Designing a minibinder for D,D-heptose 1,7-bisphosphate phosphatase

An exposed alanine sits on a helix of our target, D,D-heptose 1,7-bisphosphate phosphatase from Bacteroidota, making a small nonpolar spot among long, charged neighbours. An 83-residue minibinder covers it with its second and third helices, while the loop joining them reaches toward a pair of target histidines. All structures and binding outcomes here are computed, not measured.

The target sequence is: MSLRPCLFLDRDGVVNHDPGDYTKNLSEFTILPTVMEALTLAKEAGFEVVLITNQGGLAKGLYTHEDVADIHAHLARVCEENGTPILDIFYSPHHPSTGKSLSRKPGSLMVERACAKHQLDPDRSWMVGDKQRDLDAASPVGVRGVLIEPNAPLLDAVNFILDTCS

The starting binder is: NLTKEEKEEYMELLDQEGEIMEELEELEENGKLTKEIFEKKWKKFAALMDKVDAILKKDTEILDYAREKILYVKMFRLQRILQ

Each candidate makes one swap in the binder and is compared with the best design so far.

Q: Leu56, on the binder's second helix, only grazes target His65 and Arg113. If Leu56Ile were adopted, would it be worth keeping?

A: No, predicted binding declines. Isoleucine brushes target Pro93 and Arg113, while binder Ile62 and Leu63 lose their contacts with target His94. Branching close to the backbone may disturb the loop that follows.

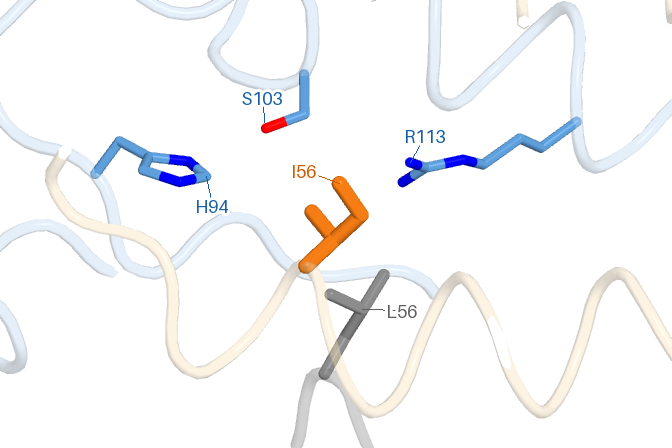
Leu56Ile is shown with the old side chain in gray, the new one in orange, and target His94, Ser103 and Arg113 in blue. Throughout, dashed lines are the polar contacts of just the one model drawn; the description keeps to bonds found in a majority of the models.

Q: Met75, on the binder's third helix, rests on the exposed alanine, target Ala116. Does Met75Leu enhance binding?

A: No, it sharply reduces predicted binding. Leucine still rests on Ala116, so the contacts do not explain the loss. Perhaps slender, flexible methionine fits where a forked side chain cannot settle.

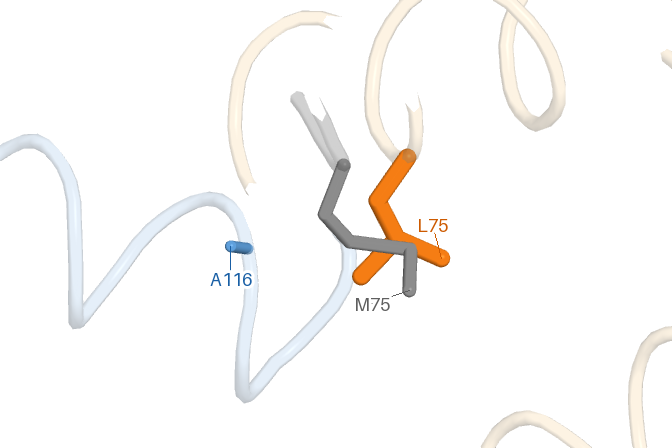
Met75Leu is shown beside target Ala116.

Q: Tyr72, also on the binder's third helix, lies against target Arg113 and Ala116. Could Tyr72Phe boost affinity?

A: No, it is predicted to reduce binding. The ring keeps those partners and meets target Leu109 and Glu112, and binder Asp53 gains a salt bridge to Arg113. However, the binder loop shifts its contacts toward target Gly99 and Lys100 and loses backbone hydrogen bonds to His65 and His94. Removing the hydroxyl may alter how the whole binder sits.

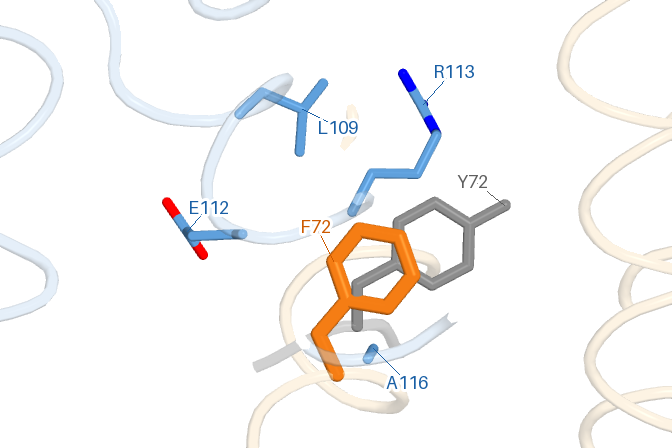
Tyr72Phe is shown with target Leu109, Glu112, Arg113 and Ala116.

Q: Asp59, in the binder loop, hydrogen-bonds through its backbone to target His65. Suppose Asp59Gly were present. Would this become a poorer binder?

A: No, the prediction is a better one, and the swap is carried forward. The bond to His65 remains. Binder Thr60 now meets target Pro93, binder Ile62 trades its hydrogen bond to target His94 for packing, and binder Leu63 leaves target His94 and Gly99. Shedding the charged side chain may let the loop settle more comfortably.

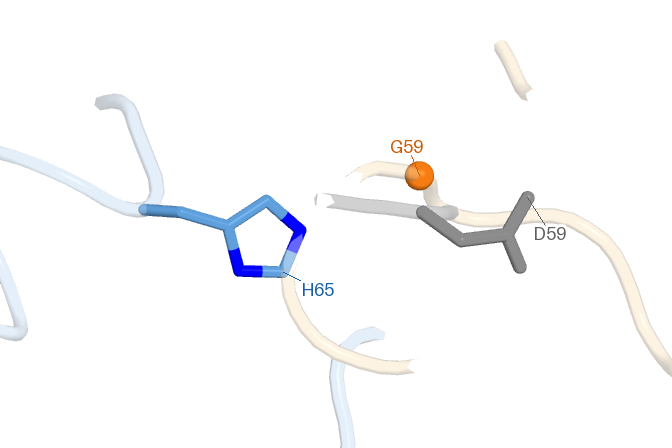
Asp59Gly is shown beside target His65.

Q: Glu61, in the same binder loop, makes only glancing contact with target His94. What does Glu61Ser do to binding?

A: Nothing notable; predicted binding holds steady, and Glu61 stays. Serine also just skims His94, and binder Gln83 picks up a contact with target Ser2. The side chain at position 61 seems to contribute little.

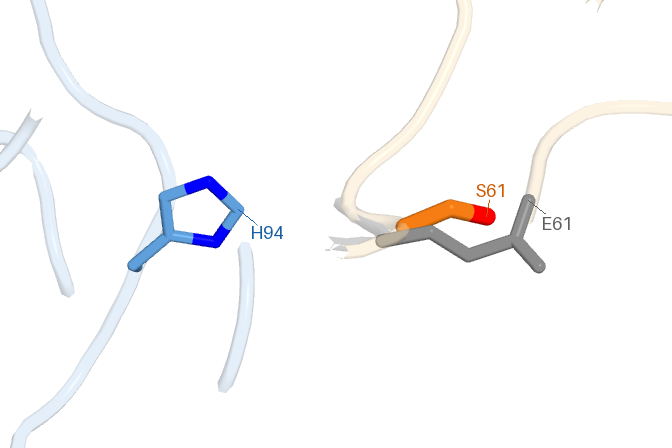
Glu61Ser is shown beside target His94.

Q: In the best design so far, binder Tyr72 spans target Leu109, Glu112, Arg113 and Ala116. Would Tyr72Ile be worth keeping?

A: No, computed binding declines. Isoleucine reaches Glu112 and Arg113 but misses Leu109 and Ala116. Although binder Lys69 now touches Leu109, a compact hydrophobic group appears unable to replace the broad ring.

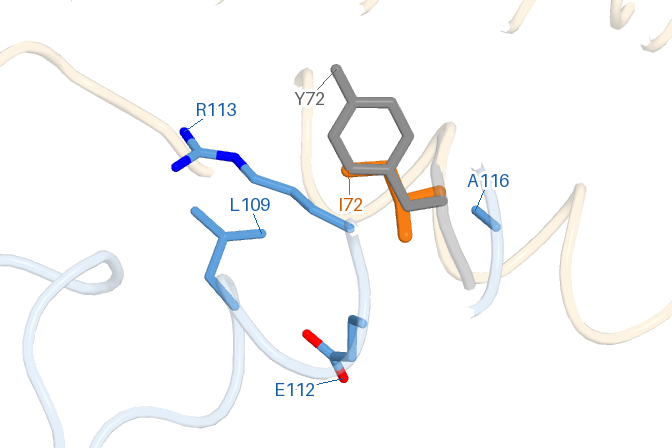
Tyr72Ile is shown with target Leu109, Glu112, Arg113 and Ala116.

Q: Tyr72Glu puts a carboxylate where the binder's ring covers that same stretch of target helix. Does this variant enhance binding?

A: No, it greatly reduces predicted binding. No reliable bound arrangement emerges, so there are no new contacts to read. Plausibly, the ring's packing is lost and the added negative charge is unwelcome near target Glu112.

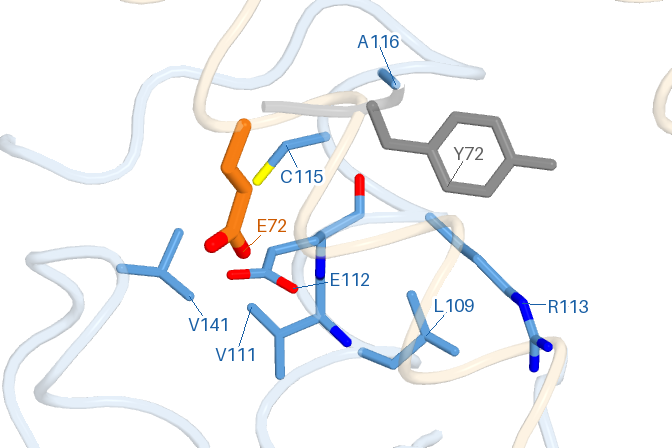
Tyr72Glu is laid onto the earlier design's pose, with target residues including Leu109, Glu112, Arg113 and Ala116.

Q: Binder Leu56 is only loosely in touch with target His65 and Arg113. Could Leu56Tyr raise affinity?

A: No, binding is expected to fall. Tyrosine lies against target Pro93 and Ser103 and hydrogen-bonds to the latter, so the contacts alone do not account for the result. Making room for the ring may cost more than they return.

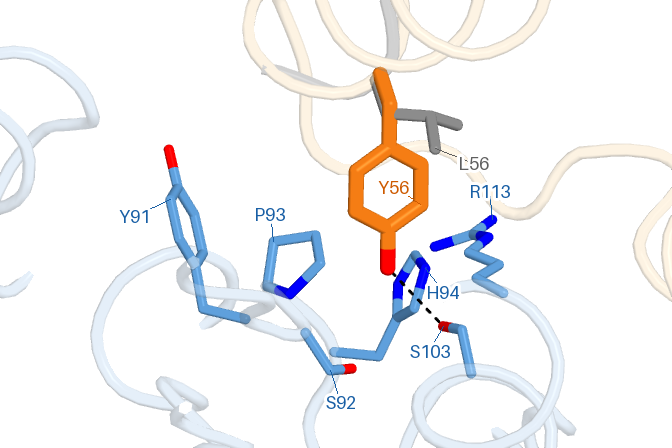
Leu56Tyr is shown with target residues including Tyr91, Pro93, His94 and Ser103.

Q: Ile62, in the binder loop, nestles against target His94 and Gly99. With Ile62Trp, would this become a poorer binder?

A: Yes, it is modelled as a poorer one. Tryptophan contacts target Lys100 and Ser101 instead, and binder Val73 meets target Glu112. The large indole may not fit the spot beside His94 that isoleucine occupies.

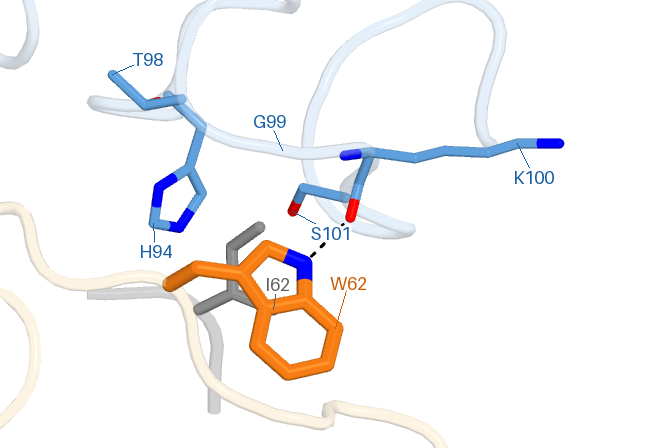
Ile62Trp is shown with target His94, Thr98, Gly99, Lys100 and Ser101.

Q: Tyr72Thr places a small, hydroxyl-bearing side chain where the binder's ring meets target Leu109, Glu112, Arg113 and Ala116. What does it do to binding?

A: It weakens predicted binding. Threonine retains only Arg113 and Ala116, probably because it is too short to span the patch. Elsewhere, binder Asp53 gains a salt bridge with target Lys117 but also approaches the like charge of target Asp88.

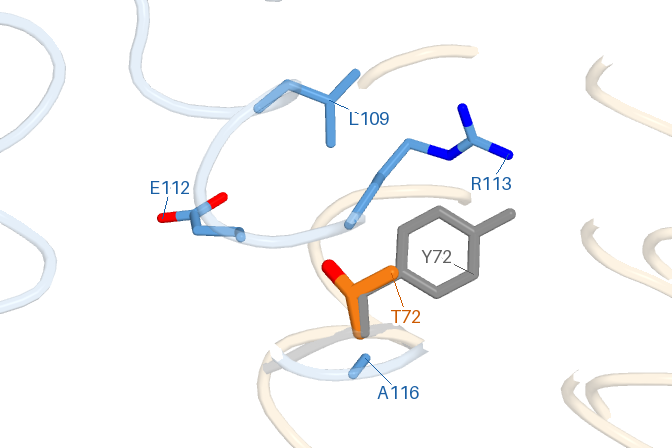
Tyr72Thr is shown with target Leu109, Glu112, Arg113 and Ala116.

Q: Trp42, on the binder's second helix, hydrogen-bonds to the backbone of target Ala116 and Lys117 and leans on Lys117 and Gln119. If Trp42Met were adopted, would it be worth keeping?

A: No, predicted binding declines. Methionine keeps the packing partners but loses the hydrogen bonds. Backbone carbonyls at the end of a helix often lack partners, and the indole NH probably supplies a donor that methionine cannot.

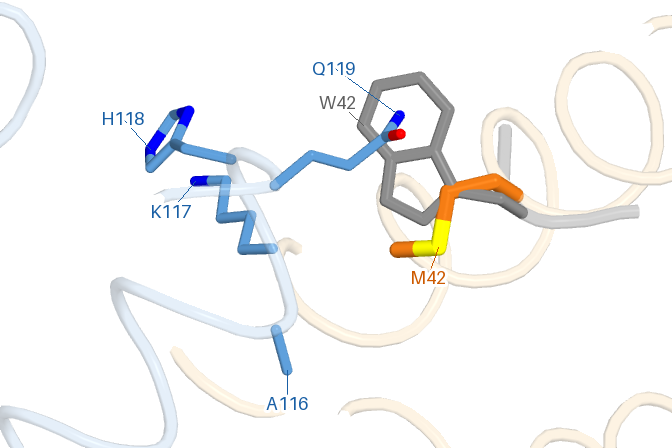
Trp42Met is shown with target Ala116, Lys117, His118 and Gln119.

Q: Binder Gly59 holds target His65 through a backbone hydrogen bond. Does Gly59Ser enhance binding?

A: No, computed binding is essentially unaltered, and glycine stays. Serine makes the same bond. This suggests that the earlier gain comes from removing aspartate's charge or bulk, more than from glycine's special flexibility.

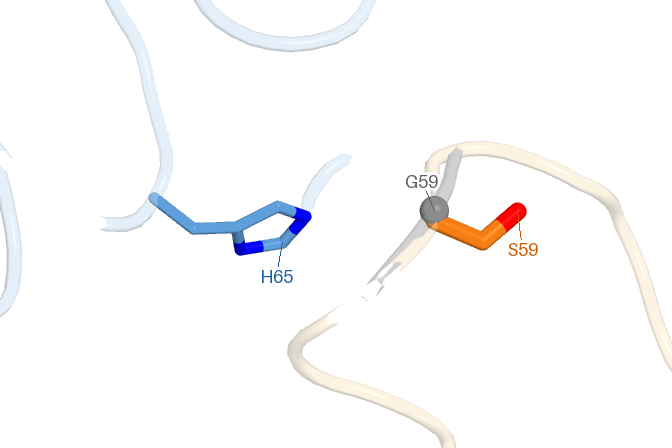
Gly59Ser is shown beside target His65.

Q: Tyr72Gln offers a neutral amide in place of the binder ring lying across target Leu109, Glu112, Arg113 and Ala116. Could it boost affinity?

A: No, predicted binding drops steeply, and the binder cannot be placed on the target with confidence. Since glutamine fares much like glutamate, charge alone is an unlikely explanation. A flexible polar side chain seems a poor substitute for the ring's packing surface.

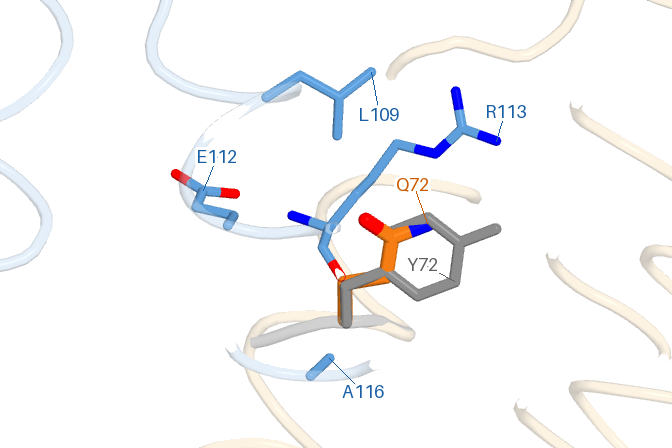
Tyr72Gln is shown with target Leu109, Glu112, Arg113 and Ala116.

Q: Lys69, on the binder's third helix, hydrogen-bonds to target Ser108 and lies along target Glu112, forming a salt bridge. Suppose Lys69Gln were present. Would binding be poorer?

A: No, it is predicted to be about as good as before, and lysine stays. Glutamine hydrogen-bonds to both residues and rests against target Leu102 and Glu112. Neutral polar contacts apparently make up for the salt bridge.

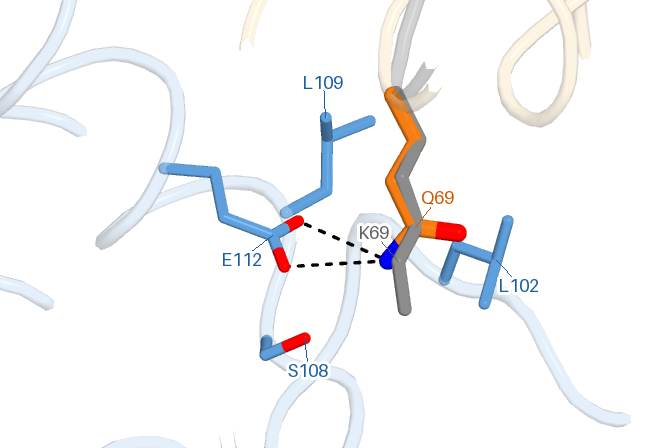
Lys69Gln is shown with target Leu102, Ser108, Leu109 and Glu112.

Q: Tyr65, early in the binder's third helix, hydrogen-bonds to target His94 and sits against His94, Leu102, Ser103 and Leu109. What does Tyr65Glu do to binding?

A: It strengthens predicted binding, and the swap is carried forward. Glutamate hydrogen-bonds to target His94, Ser101, Ser103 and the backbone of Leu102, while still touching Leu102 and Leu109. Binder Ile62 also gains target Lys100 and Ser101, and binder Val73 meets target Glu112. This target loop is rich in hydrogen-bond donors, which probably suit a carboxylate better than a ring.

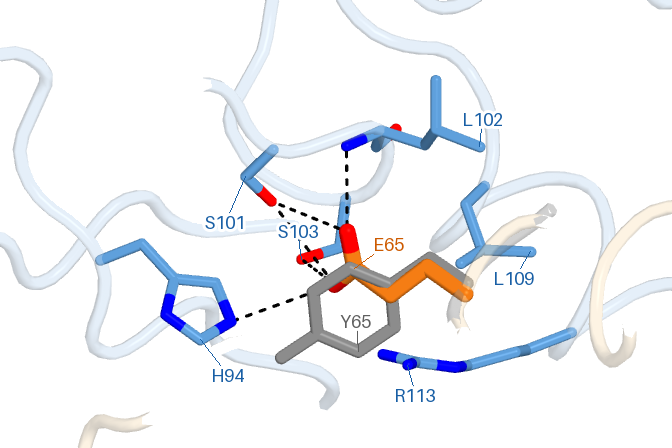
Tyr65Glu is shown with target residues including His94, Ser101, Leu102 and Ser103.

Q: Binder Trp42 still bonds to the backbone of target Ala116 and Lys117 and presses against Lys117 and Gln119. Would Trp42His be worth keeping?

A: Not especially; predicted binding barely changes, so tryptophan stays. Histidine preserves the backbone bonds and adds a hydrogen bond to Gln119, though it no longer packs against Lys117. Taken with the methionine result, this suggests that a ring bearing a donor matters more than sheer size.

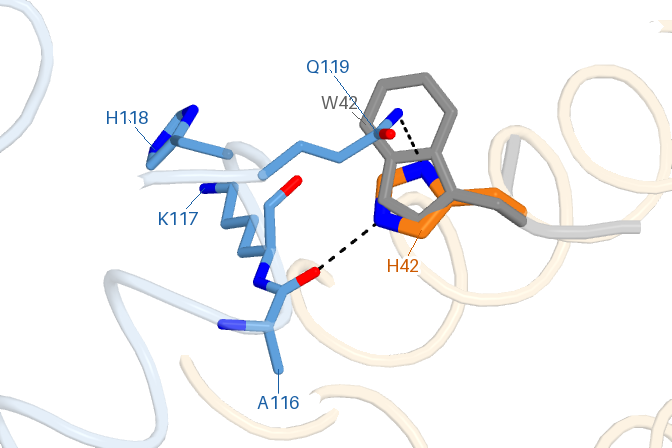
Trp42His is shown with target Ala116, Lys117, His118 and Gln119.

Q: Val73, on the binder's third helix, now rests against target Glu112. Does Val73Thr enhance binding?

A: No, modelled binding is about the same, and valine stays. The similarly shaped threonine only brushes Glu112, which suggests that this contact carries little weight.

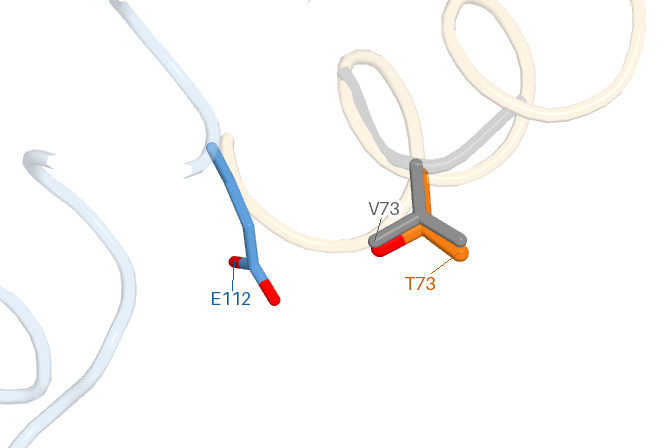
Val73Thr is shown beside target Glu112.

The best design overall carries Asp59Gly and Tyr65Glu. It ranks far above the start in predicted binding, and its interface is modelled with confidence.

Its sequence is: NLTKEEKEEYMELLDQEGEIMEELEELEENGKLTKEIFEKKWKKFAALMDKVDAILKKGTEILDEAREKILYVKMFRLQRILQ

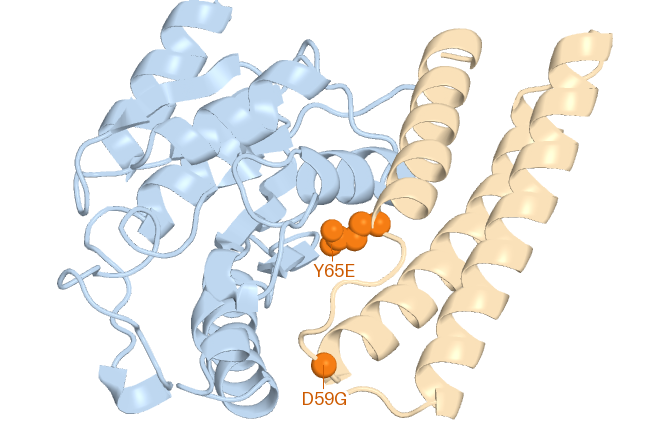
The whole final complex shows the target in pale blue and the binder in pale orange, with side chains that differ from the start as orange spheres.

On the target helix around Ala116, the predictions favor tyrosine at binder position 72, methionine at 75, and a hydrogen-bond-donating ring, tryptophan or histidine, at 42. Against the target loop from His94 to Ser103, they favor glutamate at binder position 65 and isoleucine at 62. Binder position 59, whose backbone holds target His65, does best with a small neutral residue. Salt bridges from binder Asp50, Glu68 and Arg80 to target Lys117, Arg113 and Asp123, respectively, also appear in the model, though no candidate tests them. Binder positions 61, 69 and 73 tolerate the polar swaps tried.

The predictions disfavor every tested replacement of binder Tyr72, especially glutamate and glutamine, and they strongly disfavor leucine at 75. They also argue against losing the donor at 42, putting isoleucine or tyrosine at 56, or enlarging 62 to tryptophan, even where the swap brings new contacts.